Substitutions in a nanobody directed against a Rothia acyl carrier protein

The nanobody covered a surface of the Rothia acyl carrier protein made up of an N-terminal loop and the helix that follows it, the end of a central helix and its adjoining loop, and the C-terminal helix. This surface combines hydrophobic side chains, charged and polar groups, and exposed backbone. All structures and effects on binding described here came from structure prediction and should be read as plausible estimates, not measurements.

Target sequence: MTETPVNTASLEEFVTQQVIDMGVPASTVKLDAKIDSMGLDSLDVVELTQAVKKQLMIPVKPKDFENAATLQDAVDVIREKAQEK

Starting nanobody sequence: EVQLVESGGGVVQPGGSLRLSCAASGFTVSSNILYWYRQAAGIERELIASILDDDSTRYVDSVKGRFTISRDNSENTMYLQMNSLRAEDTGLYYCAKLSFLDADEYSYEGRHYIVWGQGTLVTVSS

Predicted structure:
Amino acid sequence: MTETPVNTASLEEFVTQQVIDMGVPASTVKLDAKIDSMGLDSLDVVELTQAVKKQLMIPVKPKDFENAATLQDAVDVIREKAQEK
Amino acid sequence: EVQLVESGGGVVQPGGSLRLSCAASGFTVSSNILYWYRQAAGIERELIASILDDDSTRYVDSVKGRFTISRDNSENTMYLQMNSLRAEDTGLYYCAKLSFLDADEYSYEGRHYIVWGQGTLVTVSS
Repeated sequence: MTETPVNTASLEEFVTQQVIDMGVPASTVKLDAKIDSMGLDSLDVVELTQAVKKQLMIPVKPKDFENAATLQDAVDVIREKAQEK
Repeated sequence: EVQLVESGGGVVQPGGSLRLSCAASGFTVSSNILYWYRQAAGIERELIASILDDDSTRYVDSVKGRFTISRDNSENTMYLQMNSLRAEDTGLYYCAKLSFLDADEYSYEGRHYIVWGQGTLVTVSS
């Protein structure tokens, strides 16, 4: 059984898939989309935070995203946190 | 076809060192989030180290300072350097890749998974 190789699984793809797993339609999930336009609320941000901590071991907190307007902003927060020692 | 093959496991005394290798095919190690997991008998697989596509690394507390994840893009291989080994480090060690199914084929949700290697056994015993 051979399938087309899946896209490179970078942090951007990780975050995109987490949002899709939360129930946001895949066609509406874009890095430049505003987080609230995808119907995500504070509980969803907590869920994203937990996934990042558990699966990537990056110690993000919901407060870290307080100024994130777009999904790309959230990715940038996670990358900045990943680079801290 | 995406494949991961671990090697480098063996028997070592406490305080010793081993370097595990994870040879990858079907994808480029430099572009992907990659992991090392381990599994002791009777316990669930435990994530112990990760490396992001930007080379950021993370470790669980139990291995921090003793284990180092790295990769060599020219050999398409990830490594785990294990120093100061302890009996509690005994287990089957897996490298793993985060992967996603082609969303266009299924077009919707929940299309990510972990691709596992077969594992390499590390035994730390005096």

Residues were numbered sequentially along each chain, not by an antibody scheme, and the nanobody's three binding loops are called CDR1, CDR2 and CDR3. Each mutant was made from and compared with the parent, meaning the highest-ranked nanobody at that point.

Ile33Ser/Ser56Tyr ranked far lower than the starting design, which remained the parent. Ile33 in CDR1 had formed a backbone-to-backbone hydrogen bond with target Ala9 and rested against target Ser10 and Leu56, while Ser56 in CDR2 lay against target Ala82. The mutant could not be placed reliably on the target. Lost hydrophobic bulk at position 33 or crowding at position 56 could each have been responsible.

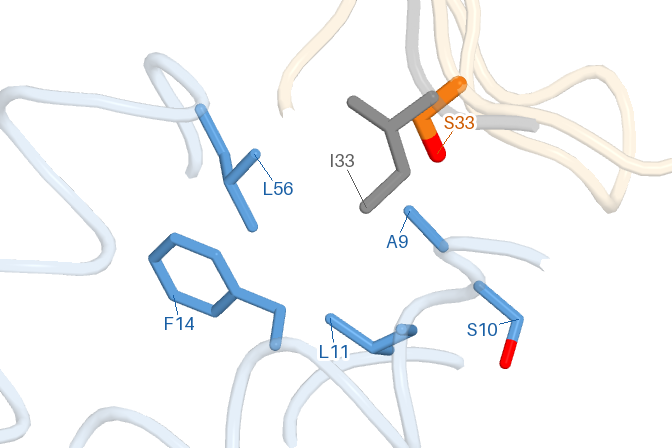
Ile33Ser overlaid on the parent's pose, with the old side chain in gray, the new one in orange, and target residues including Ala9, Ser10 and Leu56 in blue. Here and below, any dashes link polar atoms that lie close in one sampled model; some don't hold up in repeat predictions, and the text doesn't count them.

With Arg58Pro in CDR2, the modelled interface deteriorated, and the substitution was dropped. The arginine had lain against target Met57 and Ala82 and hydrogen-bonded to the backbone of target Lys81, Ala82 and Glu84. The mutant's binding position was uncertain, but proline cannot donate such bonds and may also have distorted the nanobody backbone.

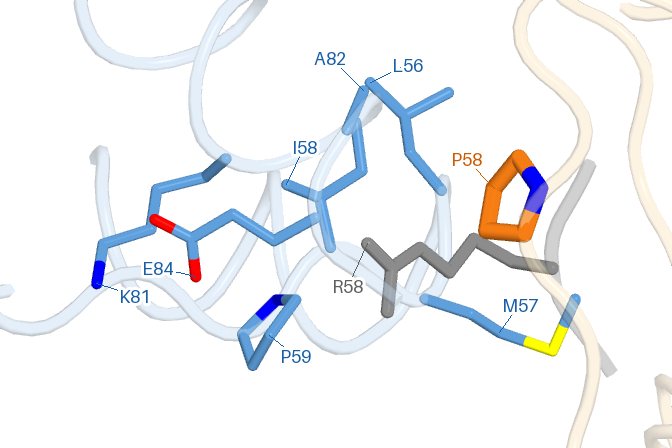
Arg58Pro beside target Met57, Lys81, Ala82 and Glu84.

Leu52Ile, also in CDR2, ranked higher and became the parent. Leucine had leaned on target Ile58, whereas isoleucine made only glancing contact with target Leu11, Leu56, Ile58, Arg79 and Ala82. A side chain that branches closer to the backbone may fit this mostly hydrophobic patch better, although the contacts alone did not explain the gain.

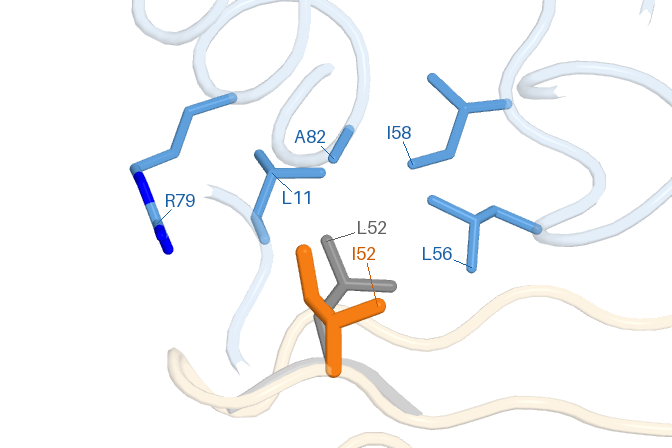
Leu52Ile among target Leu11, Leu56, Ile58, Arg79 and Ala82.

Asn32His/Asp104Val caused a large deterioration of the modelled interface and was not kept. Asn32 in CDR1 had touched target Thr8 and hydrogen-bonded to the backbone of target Ala9. Histidine lay against both residues without forming that bond. Position 104 in CDR3 had no persistent target contact before or after, so the missing bond is the likelier cause, though neither substitution was tested alone.

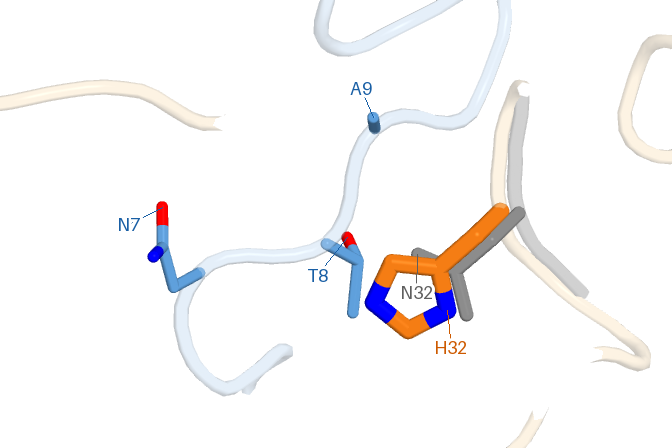
Asn32His next to target Asn7, Thr8 and Ala9.

The Asn32Gln/Asp54Asn mutant ranked far below the parent and was discarded. It altered both the asparagine bonded to target Ala9 and a CDR2 aspartate that had formed a salt bridge with target Arg79 and a hydrogen bond with target Gln83. No dependable arrangement of the complex emerged. Glutamine keeps the amide but lengthens its reach, and asparagine keeps the aspartate's shape but removes its charge, so either seemingly conservative change could have upset a precise polar contact.

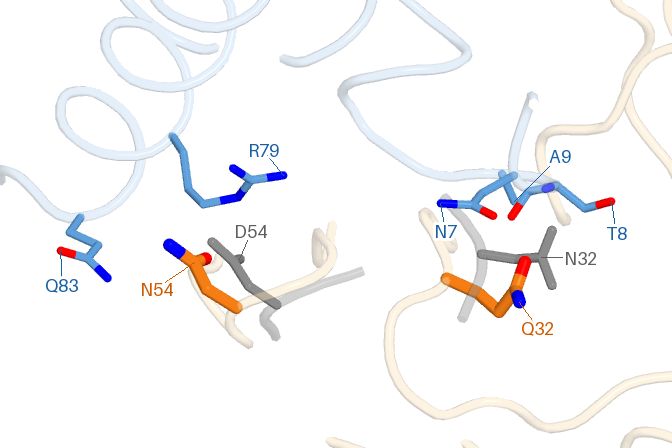
Asn32Gln and Asp54Asn with target Thr8, Ala9, Arg79 and Gln83.

Glu105Ser/Gly110Asn left the ranking essentially unchanged, and the parent was retained. Neither CDR3 position engaged the target consistently with its old or new side chain, which probably explains the tolerance.

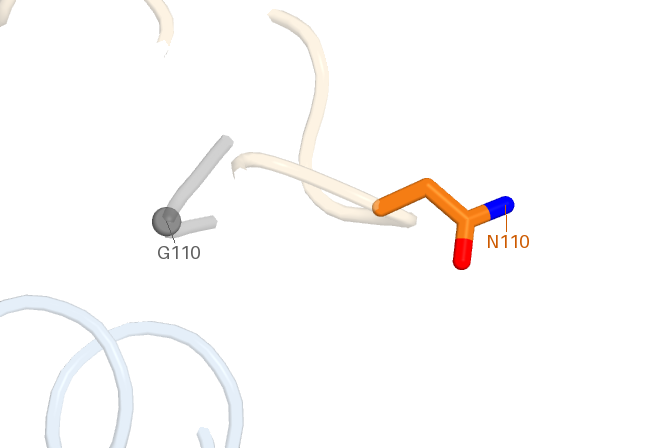
Gly110Asn, with the parent overlaid on the mutant's pose and no target residue near enough to be drawn.

Tyr108Leu in CDR3 ranked about level with the parent and was not adopted. The tyrosine had rested on target Pro25, while leucine found no lasting contact. That interaction, outside the main site, apparently contributed little.

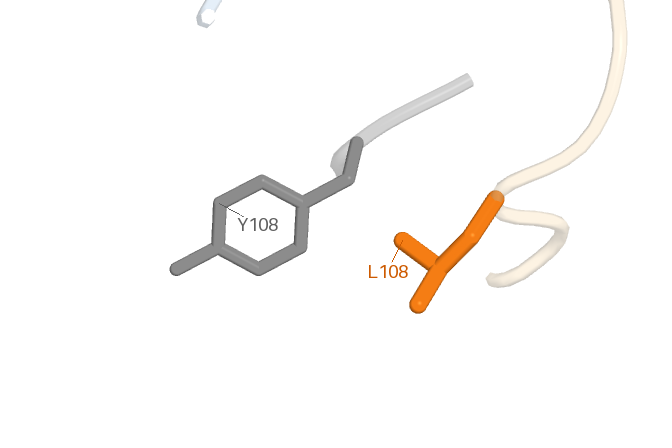
Tyr108Leu, with the parent superimposed on the mutant's pose and no target residue in range.

Arg111Gly, another CDR3 substitution, made no appreciable difference to the modelled interface, so arginine stayed. Both residues merely grazed target Gln17 and Asp21. Although arginine can pair with aspartate, it formed no salt bridge here, and there seems to have been little to lose.

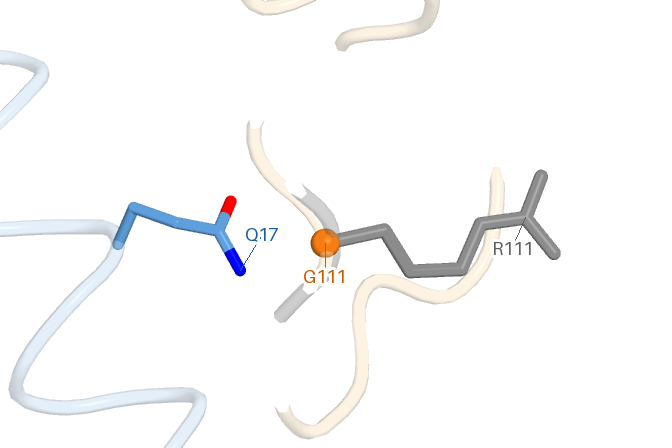
Arg111Gly near target Gln17.

The modelled interface improved with Ser50Ala in CDR2, which was carried forward. Serine had hydrogen-bonded to the backbone of target Leu56, whereas alanine lightly touched target Leu56 and Met57. Elsewhere, nanobody Arg58 gained contact with target Ile58 but lost its bonds to the backbone of target Lys81 and Ala82, and nanobody Leu98 settled against target Ala9. A methyl group may suit these hydrophobic neighbors, with the added packing outweighing the lost hydrogen bonds in this parent.

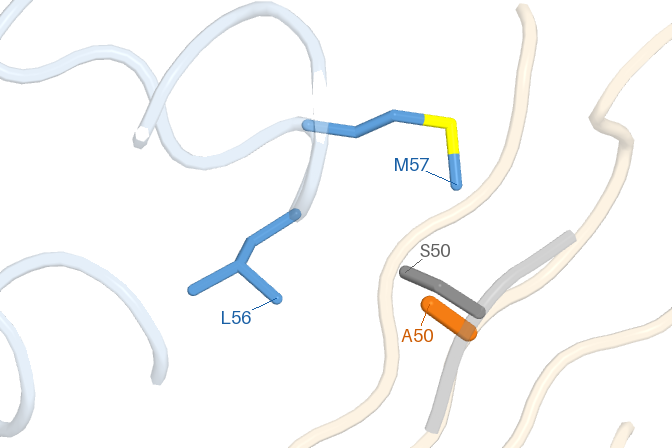
Ser50Ala beside target Leu56 and Met57.

Arg111Gly, made this time in the parent carrying Ala50, ranked about the same and was set aside. Arginine had brushed target Gln17, Ile20 and Asp21, and glycine kept only a faint contact with Gln17. These marginal contacts appeared dispensable.

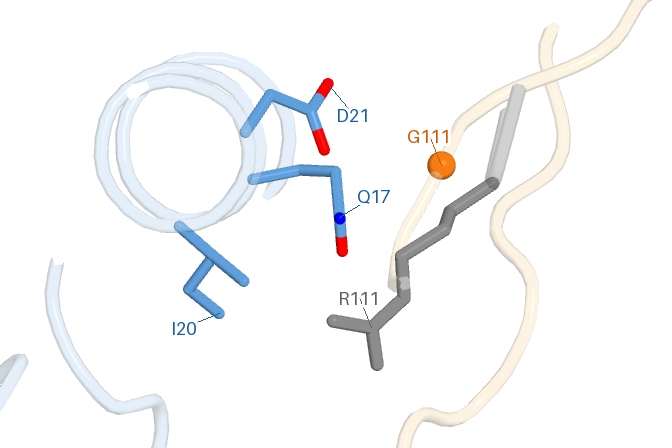
Arg111Gly with target Gln17, Ile20 and Asp21.

Arg58Asn ranked lower, leaving the parent in place. The CDR2 arginine had hydrogen-bonded to the backbone of target Met57 and Glu84 and lain along target Met57 and Ile58. Asparagine retained only the packing against Met57, and nanobody Leu98 lost its contact with target Ala9. Together with the proline result, this suggested that the position benefits from a long hydrogen-bond donor able to span the target's central loop and C-terminal end.

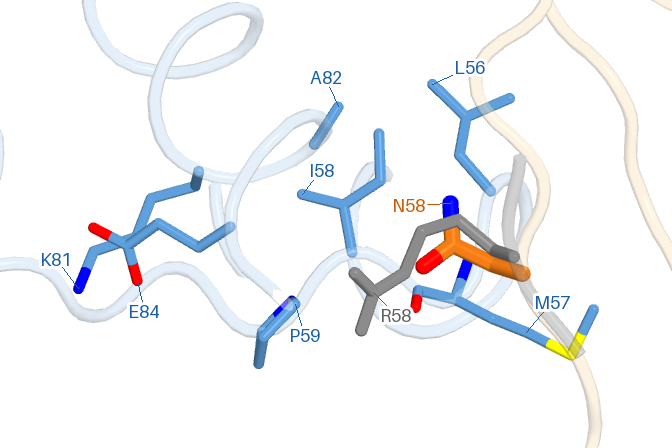
Arg58Asn among target Met57, Ile58, Ala82 and Glu84.

With His112Leu in CDR3, the modelled interface deteriorated sharply, and histidine was kept. Its hydrogen bond to target Asp21 gave way to leucine contacts with target Phe14 and Gln17. Nanobody Asp54 also gained packing against target Arg79, and nanobody Arg58 a bond to the backbone of target Ala82, but these did not compensate. A purely hydrophobic side chain is probably a poor match for this largely polar stretch of helix.

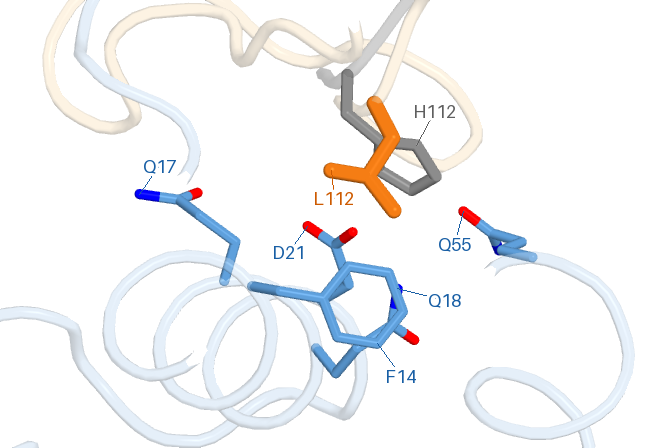
His112Leu facing target Phe14, Gln17, Gln18 and Asp21.

Phe100Thr, also in CDR3, ranked below the parent and was not retained. The phenyl ring had covered target Ala9, Glu13, Phe14 and Gln17, whereas threonine only just reached Glu13 and Gln17. The smaller residue presumably left too much of the helix face uncovered, a loss not offset by a new bond from nanobody Arg58 to the backbone of target Ala82.

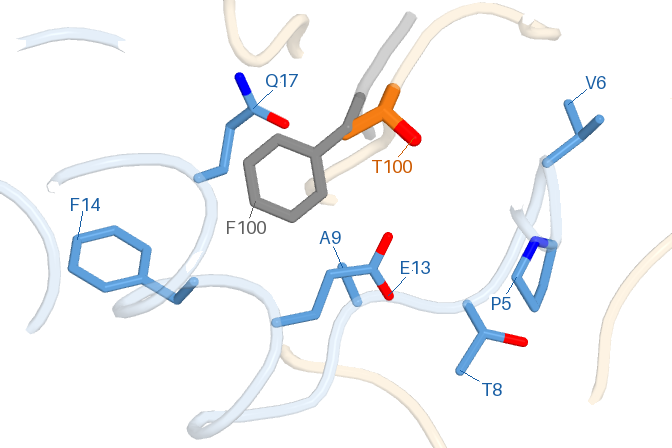
Phe100Thr with target Ala9, Glu13, Phe14 and Gln17.

Ser31Gly/Ile114Arg improved the modelled interface, and this mutant became the parent. Position 31 in CDR1 skimmed target Thr8, Ala9 and Ser10 both before and after. In CDR3, Ile114 had made no consistent contact, while arginine came just within reach of target Gln55. The clearer changes lay elsewhere in the nanobody: Ile52 closed against target Leu56, Arg58 bonded to the backbone of target Ala82, and Arg111 bonded to target Gln17. The gain may therefore have come from a subtle reseating of the loops, and it could not be assigned to either substitution.

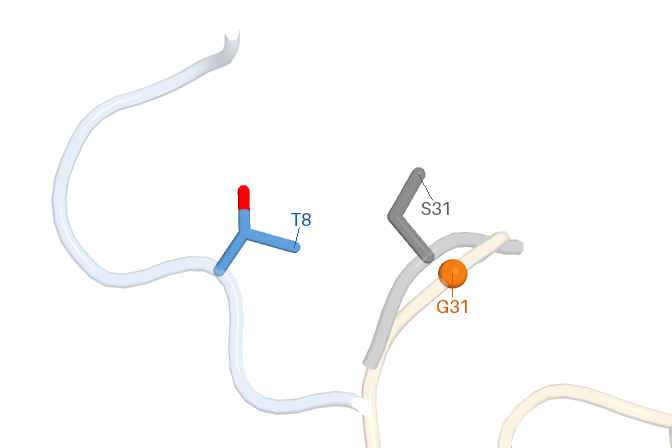
Ser31Gly next to target Thr8.

Ala50Ser/Arg111Gly ranked on a par with the parent and was not taken forward. Serine restored the hydrogen bond to the backbone of target Leu56, and nanobody Arg58 regained its bond to the backbone of target Lys81. Glycine gave up the bonds that Arg111 had made to target Gln17 and Asp21, remaining only loosely in touch with them. Gains and losses may have cancelled, or the earlier advantage of alanine may have depended on the surrounding sequence.

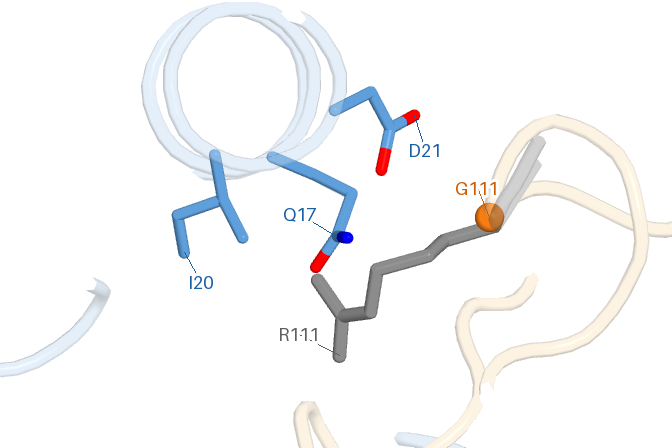
Arg111Gly alongside target Gln17, Ile20 and Asp21.

For Ile33Asn/Tyr106Arg the ranking fell steeply, and the parent stood. The mutant had no trustworthy placement on the target. In the parent, Tyr106 in CDR3 had no regular target contact, whereas Ile33 in CDR1 paired with the backbone of target Ala9 and sat against target Ser10 and Leu56. Both mutants with a polar residue at position 33 thus fared very poorly, suggesting a need for hydrophobic bulk there, although each carried a second substitution.

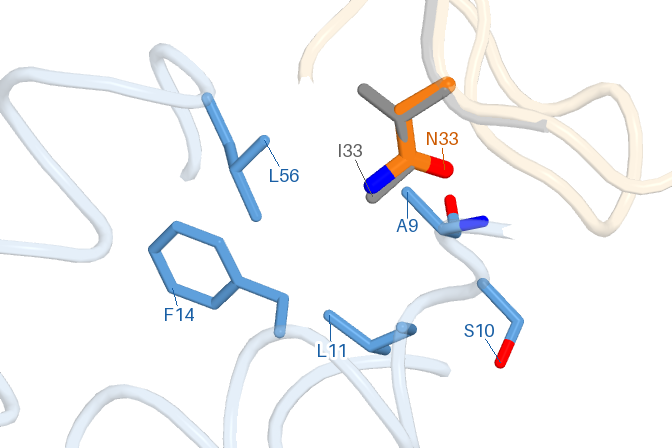
Ile33Asn overlaid on the parent's pose, with target Ala9, Ser10, Phe14 and Leu56.

Lys97Asn in CDR3 ranked lower and was rejected. Lysine had hydrogen-bonded to the backbone of target Asn7, while the shorter asparagine made no sustained contact. In addition, nanobody Asn32 lost its packing against target Thr8, nanobody Tyr35 its bond to the backbone of target Gln55, and nanobody Phe100 its contact with target Phe14, although framework Leu47 of the nanobody gained contact with target Gln55. The lysine's reach may have helped to hold the neighboring interactions in register.

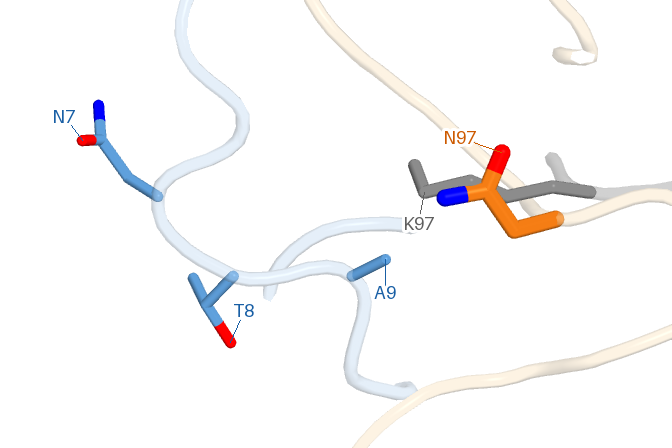
Lys97Asn near target Asn7, Thr8 and Ala9.

The best design overall carried Ser31Gly/Ser50Ala/Leu52Ile/Ile114Arg. It ranked far higher than the starting nanobody, and its interface was predicted with confidence.

Final nanobody sequence: EVQLVESGGGVVQPGGSLRLSCAASGFTVSGNILYWYRQAAGIERELIAAIIDDDSTRYVDSVKGRFTISRDNSENTMYLQMNSLRAEDTGLYYCAKLSFLDADEYSYEGRHYRVWGQGTLVTVSS

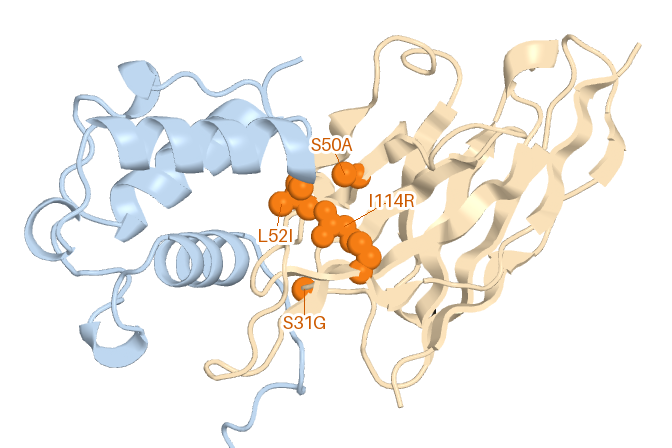
The whole final complex, with the target in pale blue, the nanobody in pale orange, and side chains that differ from the start as orange spheres.

Taken together, the predictions favored a binder that hydrogen-bonds to the target's exposed backbone with side chains of suitable length. In the nanobody, these were Asn32 and Lys97 at the target's N-terminal loop, and Arg58 reaching target Met57, Ala82 and Glu84. The favored hydrophobic residues were Ile33 and Ile52 against target Leu56, and a large aromatic ring, Phe100, across the helix bearing target Phe14. Polar parts of the target were best served by polar partners: acidic Asp54 opposite target Arg79, and His112, which bonded to target Asp21 in earlier parents and lay against target Gln17 and Gln18 in the final design. The evidence for nanobody positions 32, 33 and 54 came only from double mutants and is correspondingly less certain.

The predictions also favored Gly31 and Arg114 as a pair, and alanine at nanobody position 50 in at least one background, while positions 105, 108, 110 and 111 tolerated the substitutions tried. They argued against shortening the side chains at positions 58, 97 and 100 or placing leucine at 112 and, more tentatively, against enlarging residue 32, making residue 33 polar or removing the charge at 54.